# Shaping an antibody interface against papillomavirus E6

Protein E6 is a small zinc-binding protein made by papillomaviruses. The site explored here combined an exposed loop, a helical face and neighboring strands, and the binder was an antibody Fv.

Target sequence: MEPVYSIPALCRLCRVTIDRLHLPCLFCHNVLSLGDLYSFMFKDLNVVIRGYRLFACCVNCLLISANYEMQQYYQCTANASTVQCLTRKSLLFLYVRCDVCMKPLSATEKFDCLTKNDEMHLVRSIWRGTCRLCRKK

Starting design: VH: EVQLVESGGGLVQPGGSLRLSCAASGYTQRGLGINWVRQAPGKGLEWMGWINTKGGKAIYADSVKGRFTFSLDTSKSTAYLQMNSLRAEDTAVYYCARQEFLEGMAYWGQGTLVTVSS VL: DIQMTQSPSSLSASVGDRVTITCKASQNIEDYLAWYQQKPGKAPKALIYSADRLRSGVPYRFSGSGSGTDFTLTISSLQPEDFATYYCQQYYIPPYTFGQGTKVEIK

Co-folded model of the target and the binder:
Amino acid sequence: MEPVYSIPALCRLCRVTIDRLHLPCLFCHNVLSLGDLYSFMFKDLNVVIRGYRLFACCVNCLLISANYEMQQYYQCTANASTVQCLTRKSLLFLYVRCDVCMKPLSATEKFDCLTKNDEMHLVRSIWRGTCRLCRKK
Amino acid sequence: EVQLVESGGGLVQPGGSLRLSCAASGYTQRGLGINWVRQAPGKGLEWMGWINTKGGKAIYADSVKGRFTFSLDTSKSTAYLQMNSLRAEDTAVYYCARQEFLEGMAYWGQGTLVTVSS
Amino acid sequence: DIQMTQSPSSLSASVGDRVTITCKASQNIEDYLAWYQQKPGKAPKALIYSADRLRSGVPYRFSGSGSGTDFTLTISSLQPEDFATYYCQQYYIPPYTFGQGTKVEIK
Repeated sequence: MEPVYSIPALCRLCRVTIDRLHLPCLFCHNVLSLGDLYSFMFKDLNVVIRGYRLFACCVNCLLISANYEMQQYYQCTANASTVQCLTRKSLLFLYVRCDVCMKPLSATEKFDCLTKNDEMHLVRSIWRGTCRLCRKK
Repeated sequence: EVQLVESGGGLVQPGGSLRLSCAASGYTQRGLGINWVRQAPGKGLEWMGWINTKGGKAIYADSVKGRFTFSLDTSKSTAYLQMNSLRAEDTAVYYCARQEFLEGMAYWGQGTLVTVSS
Repeated sequence: DIQMTQSPSSLSASVGDRVTITCKASQNIEDYLAWYQQKPGKAPKALIYSADRLRSGVPYRFSGSGSGTDFTLTISSLQPEDFATYYCQQYYIPPYTFGQGTKVEIK
């Protein structure tokens, strides 16, 4: 089983600050900018290993990935109250990512979904909702 | 609809140079970059490298590294392949192919023939 | 580098036959595997991506399967227009290597 590294864990392992990491994007192969690295870290994503190399995902390719998965792996739509019924869980205990940017939703953002009874999507067995930043669009 | 058109092929003496163009039309939100692939007469496909559309970073196969250069002119939706120090073994049909997110080389040009002969 | 090995290198088949072509990767490439068809004098045409996903406009008699290192292209009922050379390709990590090709000929 290969180890799974977060950006902070990788920094500790390599004894470097985040601005010194040179990680290529898994999809476009550009080296991630500092902004890309913070985006990856903030979105709670893990570095992957392919062919003895470490890869992350830049902001642009993550947006493309979110749209691609919606198109290819969409399963169903339900409003927030129905999602709680289907899963037999409060949204607060359910892992939810943003439809657009893939950010994991905070408890506050899940509460927004419930308050507004938002349409949510099940994609690749992960529920999707709208984060506050993407909601303002 | 995505279309790719290569041009610039022809006859070149060994040691010479040639620049190929790959003009792209059509739009997809999932395009990642342009691959260059060649096929020597009677042989299989050989990946030569690619250039991504964001930032213009290129990755080259070892067989062409140092002699070939990829570039982009995004204002003209055109990729270029500059070939220097050409050898007889570079004789091939040269294709450009657009890399799509998670879909590989979804769109291919018709190819342009480069013949390296004295 | 990831080597892609196709088999057979060539085959002869009749119209209506079921044809199977295999492709083996030298290491795990998950499902980042594409299949291309190339007719003499023509550019390659993309058939399948992600190992088993058929591109729009490709006839349903073509199918792909496999993950990891072992992959298969199947033509369920060979048609006259299917006589061509078929290539697999990994797009897991650069260099994006092709298999050697499998020539499908009319018997």

Binder residues carry H: or L: for the heavy or light chain, and unprefixed residues belong to E6. Numbering runs sequentially along each chain.

At the start, the heavy chain covered the loop from Phe27 to Asn30 and the helix around Ile64 and Tyr68, while the light chain reached His29, Gln72 and the strand residues Arg50 and Phe55. Each variant was made from the best design so far, called the baseline, and compared with it. All structures and binding changes were computed, with none measured in the lab.

## The rim of the site

The first variant was H:Gln29Pro/H:Lys57Thr/L:Pro94Thr. H:Gln29 only grazed Ile64, H:Lys57 lay against Asn30, and L:Pro94 rested on His29. The variant was predicted to bind better and became the baseline. H:Thr57 hydrogen-bonded to Asn30, L:Thr94 made a backbone hydrogen bond with Arg53, and nearby L:Ile93 gained contact with that arginine. Since H:Pro29 stayed peripheral, the new polar contacts were the likelier explanation.

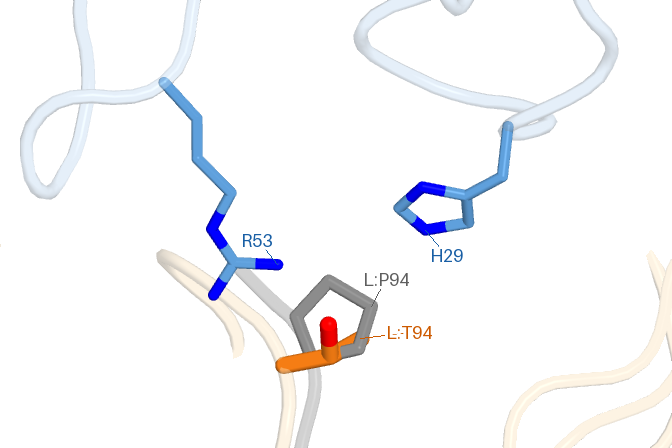
L:Pro94Thr near His29 and Arg53, with the old side chain in gray, the new one in orange and target residues in blue. These views use one predicted model apiece and draw its polar contacts as dashes; the text goes by what most predictions agree on, which may be fewer bonds.

Next came H:Arg30Tyr/H:Asn52Ser. H:Arg30 lay across Ile64 and Tyr68 and hydrogen-bonded to Gln71, while H:Asn52 bonded to Asn30 and the Cys28 backbone. Computed binding went up, and both edits were carried forward. H:Tyr30 settled against Asn67 and Tyr68, and H:Ser52 kept the bond to Asn30. Elsewhere, H:Glu103 gained a hydrogen bond to Tyr68 and L:Arg53 lost its packing against Gln72. A ring may have suited the helix, or a smaller residue the loop.

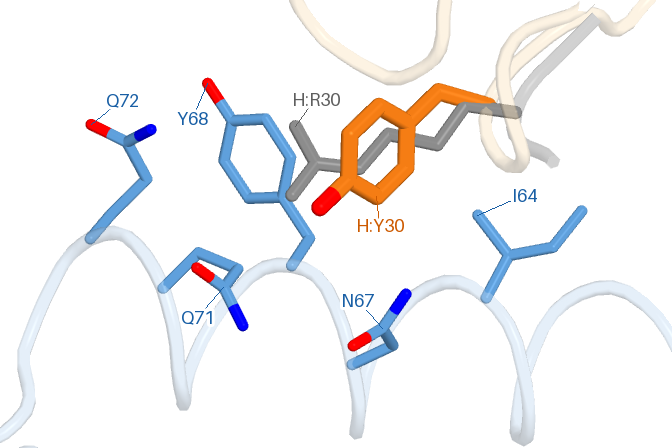
H:Arg30Tyr beside Ile64, Asn67, Tyr68 and Gln71.

H:Lys54Gly/H:Glu100Asp/L:Thr94Pro altered the residues making backbone hydrogen bonds with Asn30 (H:Lys54) and Arg53 (L:Thr94), along with H:Glu100, which had no consistent contact. It came out far behind in the prediction, and the model could not place the antibody reliably. Proline lacks a backbone NH and glycine loosens loops, so either could have disturbed those bonds.

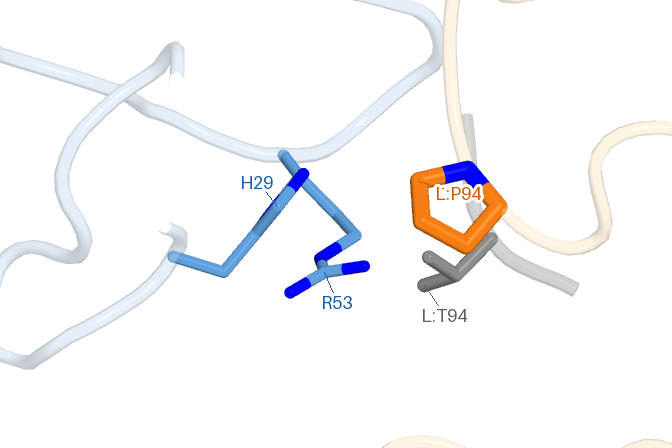
L:Thr94Pro with His29 and Arg53.

## The hydrophobic patch from Phe27 to Tyr68

In H:Tyr30Phe/H:Ile59Leu/H:Phe101Leu, the tyrosine had touched Asn67 and Tyr68, the isoleucine His29, and the phenylalanine Phe27, Ile64, Ser65 and Tyr68. By the model, this variant was much less likely to bind. H:Leu59 still met His29, but H:Phe30 lost steady contact, and H:Leu101 reached Cys61 instead of Tyr68. H:Leu32 also left Phe27, and H:Glu103 lost its bond to Tyr68. The broad retreat from Tyr68 probably mattered.

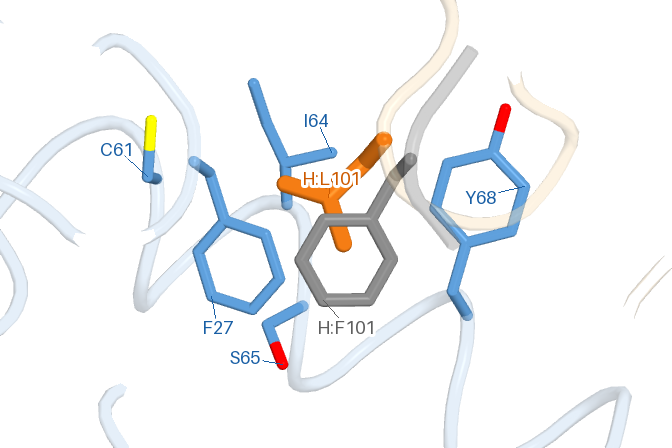
H:Phe101Leu among Phe27, Cys61, Ile64, Ser65 and Tyr68.

H:Gly55Leu/H:Phe101Tyr enlarged a glycine that brushed Asn30 and added a hydroxyl to the ring spanning the patch. Computed binding went down. H:Tyr101 kept the same partners. H:Leu55 pressed against Asn30 and L:Thr94 gained His29, but H:Lys54 lost its bond to Asn30 and H:Thr57 its contact with His29. That suggested the leucine had unsettled CDR-H2, though the edits were not separated.

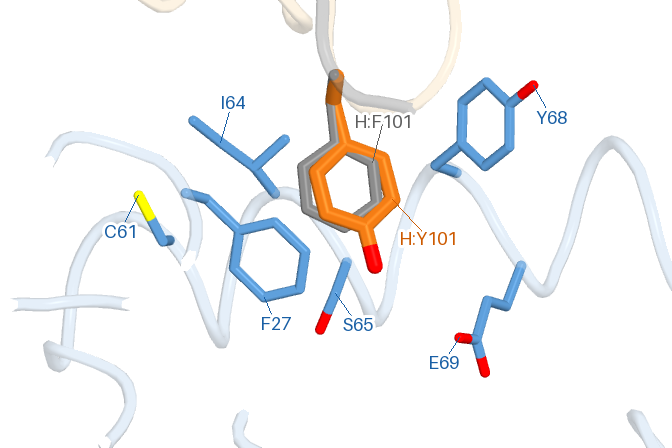
H:Phe101Tyr among Phe27, Ile64, Ser65 and Tyr68.

H:Tyr30Phe/H:Leu32Met/L:Tyr49Leu changed the tyrosine on Asn67 and Tyr68, the leucine on Phe27, and a framework tyrosine that skimmed Tyr68 and Gln72. The combination was expected to hurt. H:Met32 held Phe27, but neither H:Phe30 nor L:Leu49 engaged E6 consistently, and L:Tyr96 lost its hydrogen bond to His29. With H:Phe30 disengaged again, the hydroxyl of H:Tyr30 seemed to help seat its ring.

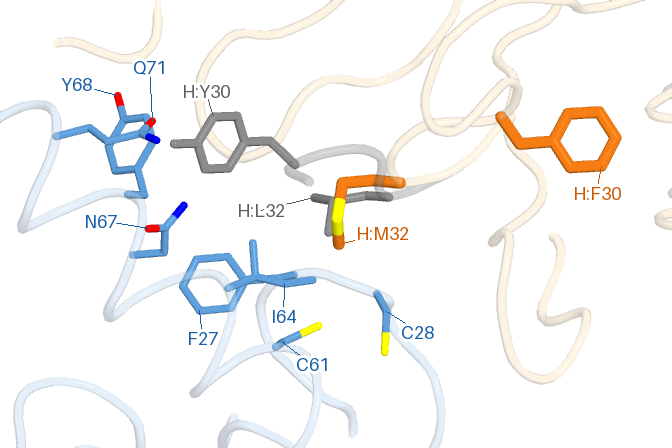
H:Leu32Met and H:Tyr30Phe near Phe27, Ile64, Asn67 and Tyr68.

## His29, the strands and the helix edge

H:Trp50Lys/H:Ile59Leu replaced a tryptophan covering Cys28 and His29 and an isoleucine beside His29. The pair was predicted to bind worse. H:Lys50 hydrogen-bonded to His29 and H:Leu59 kept its contact, but the bond from L:Tyr96 to His29 disappeared. A flexible, charged chain was probably a poor substitute for tryptophan's broad, flat surface.

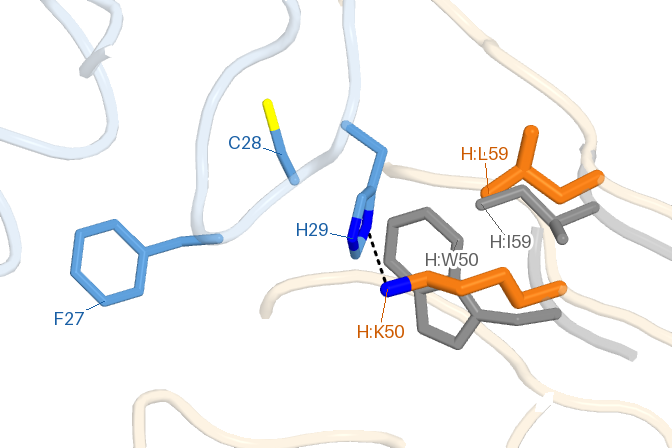
H:Trp50Lys and H:Ile59Leu beside Phe27, Cys28 and His29.

Then came H:Pro29Phe/H:Lys54Leu/L:Ile93Asp. The proline sat at the fringe of Ile64 and Asn67, the lysine made its backbone bond with Asn30, and the isoleucine nestled against Arg50, Arg53 and Phe55. Computed binding fell sharply, leaving no dependable arrangement to inspect. Despite the nearby arginines, aspartate may have sacrificed useful nonpolar packing, although the heavy-chain edits could also have been responsible.

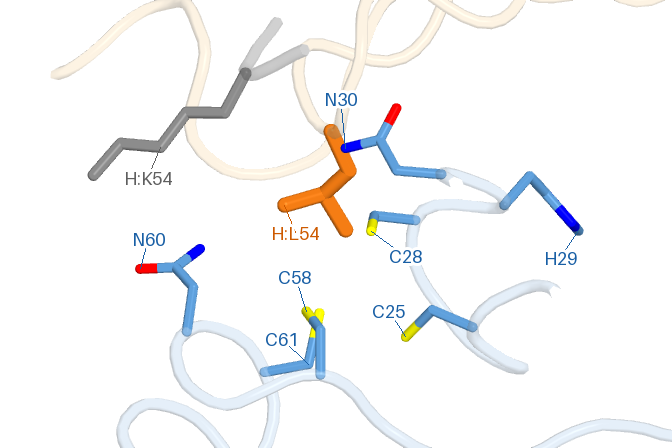
H:Lys54Leu, laid onto the earlier design's pose, near Cys28, His29, Asn30 and Asn60.

H:Phe101Tyr/H:Glu103Phe edited CDR-H3 at the ring between Phe27 and the helix and at the glutamate hydrogen-bonded to Tyr68. This variant came out behind in the prediction. H:Tyr101 retained the ring's contacts, while H:Phe103 touched Tyr68 without bonding to it. Losing that polar partner plausibly outweighed a new bond from L:Arg53 to Tyr73 and contact between L:Thr94 and His29.

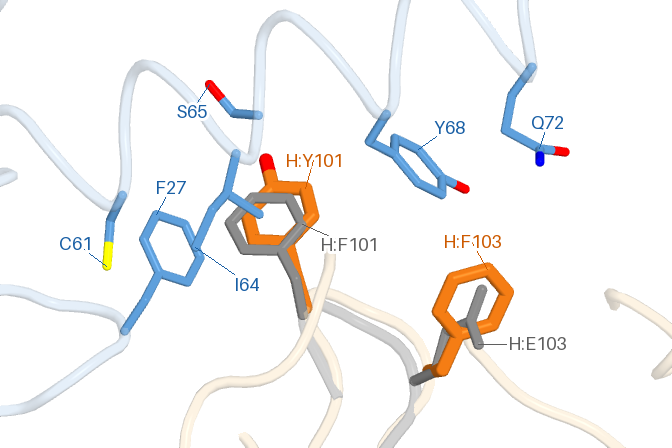
H:Phe101Tyr and H:Glu103Phe with Phe27, Ile64, Ser65, Tyr68 and Gln72.

H:Pro29Met/L:Ile93Thr returned to the proline bordering Ile64 and Asn67 and the isoleucine on Arg50, Arg53 and Phe55. It was predicted to bind far worse. New contacts did form: H:Met29 with Asn67, H:Tyr30 with Ile64, and H:Lys54 with Cys28. However, L:Thr93 traded its packing for a hydrogen bond to Arg53, and L:Tyr96 lost its bond to His29. Reduced nonpolar cover on the strands, or the loss of proline's rigidity, could explain the drop.

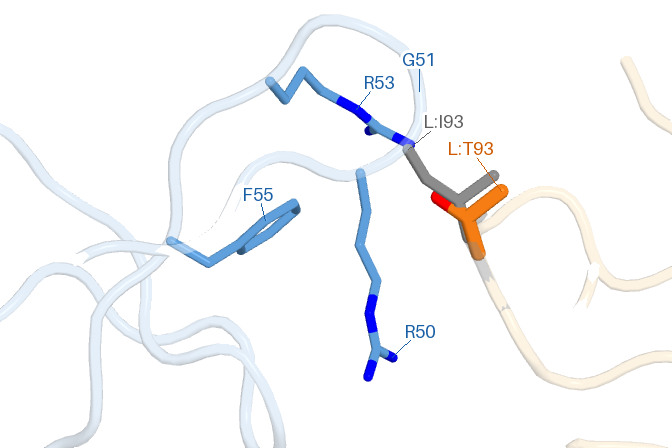
L:Ile93Thr beside Arg50, Gly51, Arg53 and Phe55.

## CDR-H2 against Cys28 and Asn30

H:Ser52Tyr/L:Tyr49Ile swapped the serine bonded to Asn30 and the framework tyrosine at the edge of Tyr68 and Gln72. The model made this variant much less likely to bind. H:Tyr52 lay against Cys28 and Asn30 and bonded to Asn60, while L:Ile49 made no lasting contact. His29 lost both its packing with H:Thr57 and its bond with L:Tyr96, as though the bulky ring had wedged the loop away.

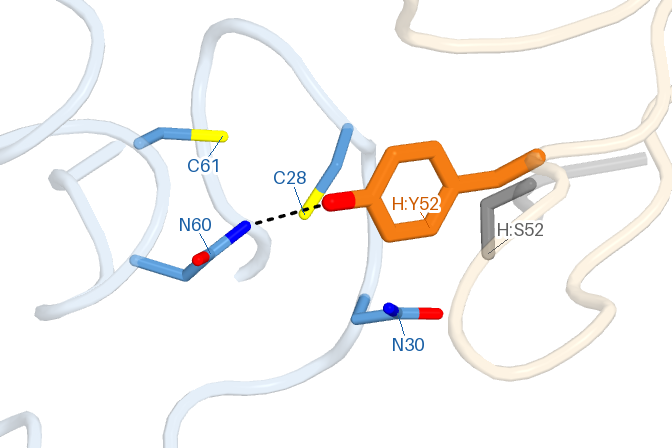
H:Ser52Tyr near Cys28, Asn30, Asn60 and Cys61.

H:Leu32Tyr/H:Ser52His/H:Gly55Gln put larger residues where leucine met Phe27, serine bonded to Asn30, and glycine approached Asn30. These edits were expected to hurt greatly. No trustworthy structure emerged, so crowding against the target loop was only a plausible guess.

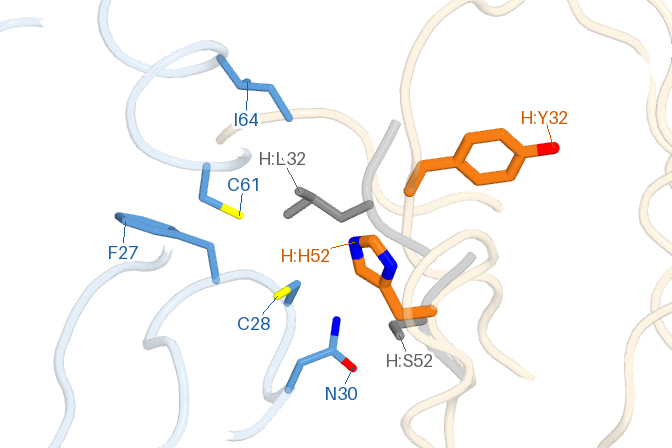
H:Ser52His and H:Leu32Tyr, laid onto the earlier design's pose, near Phe27, Cys28 and Asn30.

H:Tyr30Lys/H:Ser52Ile/H:Lys54Ser removed the ring on Asn67 and Tyr68 and changed the serine and lysine bonded to Asn30. Computed binding dropped steeply, and the antibody's placement was uncertain. Every variant that enlarged H:Ser52 had fared poorly, which suggested limited room there, although each carried other edits.

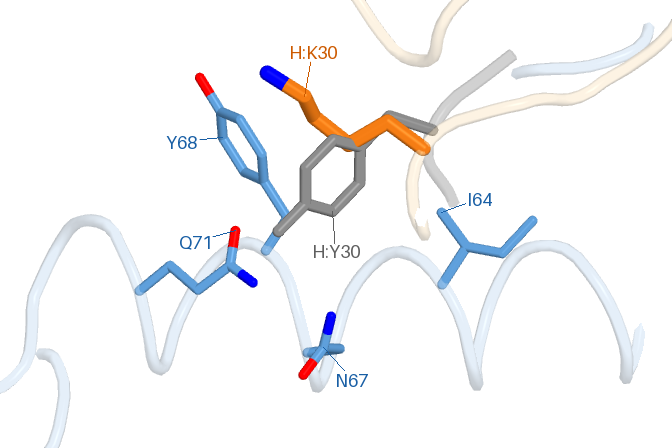
H:Tyr30Lys with Ile64, Asn67, Tyr68 and Gln71.

## Arg50 and the heavy-chain loops

H:Phe101Tyr/L:Tyr32Gln changed the ring on Phe27, Ile64, Ser65 and Tyr68, together with a tyrosine that lay against Arg50 and hydrogen-bonded to it. The pair came out ahead in the prediction and became the baseline. H:Tyr101 kept the same partners. L:Gln32 hardly reached Arg50, but L:Glu30 now formed a salt bridge with it, and L:Arg53 bonded to Tyr73. Removing the light-chain ring may have let the opposite charges meet. H:Phe101Tyr had also appeared in two losing variants, so it seemed tolerated, but its own contribution remained unknown.

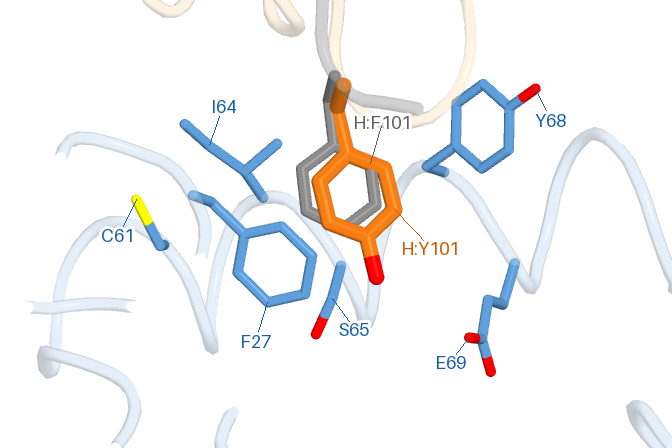
H:Phe101Tyr beside Phe27, Ile64, Ser65, Tyr68 and Glu69.

In H:Lys54Ser/H:Leu102Met, the lysine had made a backbone bond with Asn30 and touched Asn60, while the leucine had rested on Tyr68. Computed binding was essentially unchanged, and the baseline stayed. H:Ser54 hydrogen-bonded to Asn30 and H:Met102 still covered Tyr68, although H:Ser52 lost a bond to the Cys28 backbone. The replacements apparently did much the same jobs as the originals.

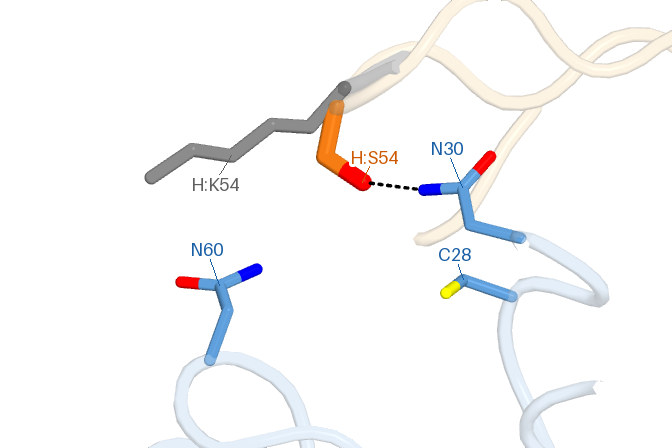
H:Lys54Ser near Cys28, Asn30 and Asn60.

## The whole interface

The best design combined H:Gln29Pro/H:Arg30Tyr/H:Asn52Ser/H:Lys57Thr/H:Phe101Tyr with L:Tyr32Gln/L:Pro94Thr. It was predicted to bind far better than the starting antibody, with a confidently modelled interface.

Final design: VH: EVQLVESGGGLVQPGGSLRLSCAASGYTPYGLGINWVRQAPGKGLEWMGWISTKGGTAIYADSVKGRFTFSLDTSKSTAYLQMNSLRAEDTAVYYCARQEYLEGMAYWGQGTLVTVSS VL: DIQMTQSPSSLSASVGDRVTITCKASQNIEDQLAWYQQKPGKAPKALIYSADRLRSGVPYRFSGSGSGTDFTLTISSLQPEDFATYYCQQYYITPYTFGQGTKVEIK

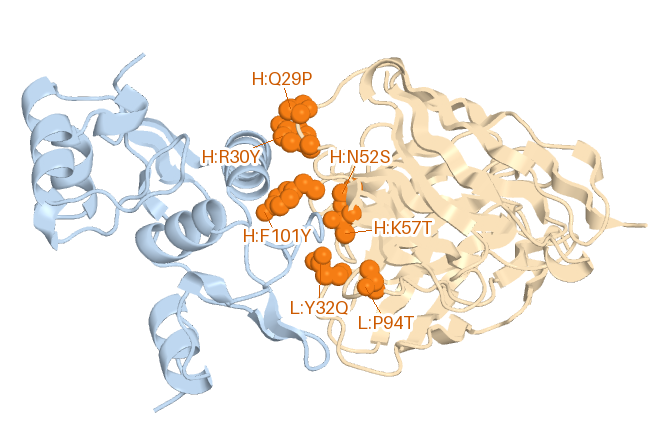
The final complex, with E6 in pale blue, the binder in pale orange and side chains that differ from the start as orange spheres.

Because edits always came in groups, the preferences at single positions were inferences. On the helix and Phe27, the predictions favored an aromatic ring at H:101, tyrosine at H:30, nonpolar side chains at H:32 and H:102, and H:Glu103 as a hydrogen-bond partner for Tyr68. Around Cys28 to Asn30, they favored the broad H:Trp50, small polar residues at H:52 and H:57, glycine at H:55, and preserved bonds from H:54 to Asn30 and from L:Tyr96 to His29. On the strands, they favored nonpolar L:Ile93, hydrogen-bonding L:Thr94, and room for L:Glu30 to pair with Arg50.

The predictions went against combinations that added bulk at H:52 or H:55, made L:93 polar, or stripped contacts from Tyr68 and His29, even when new contacts appeared elsewhere.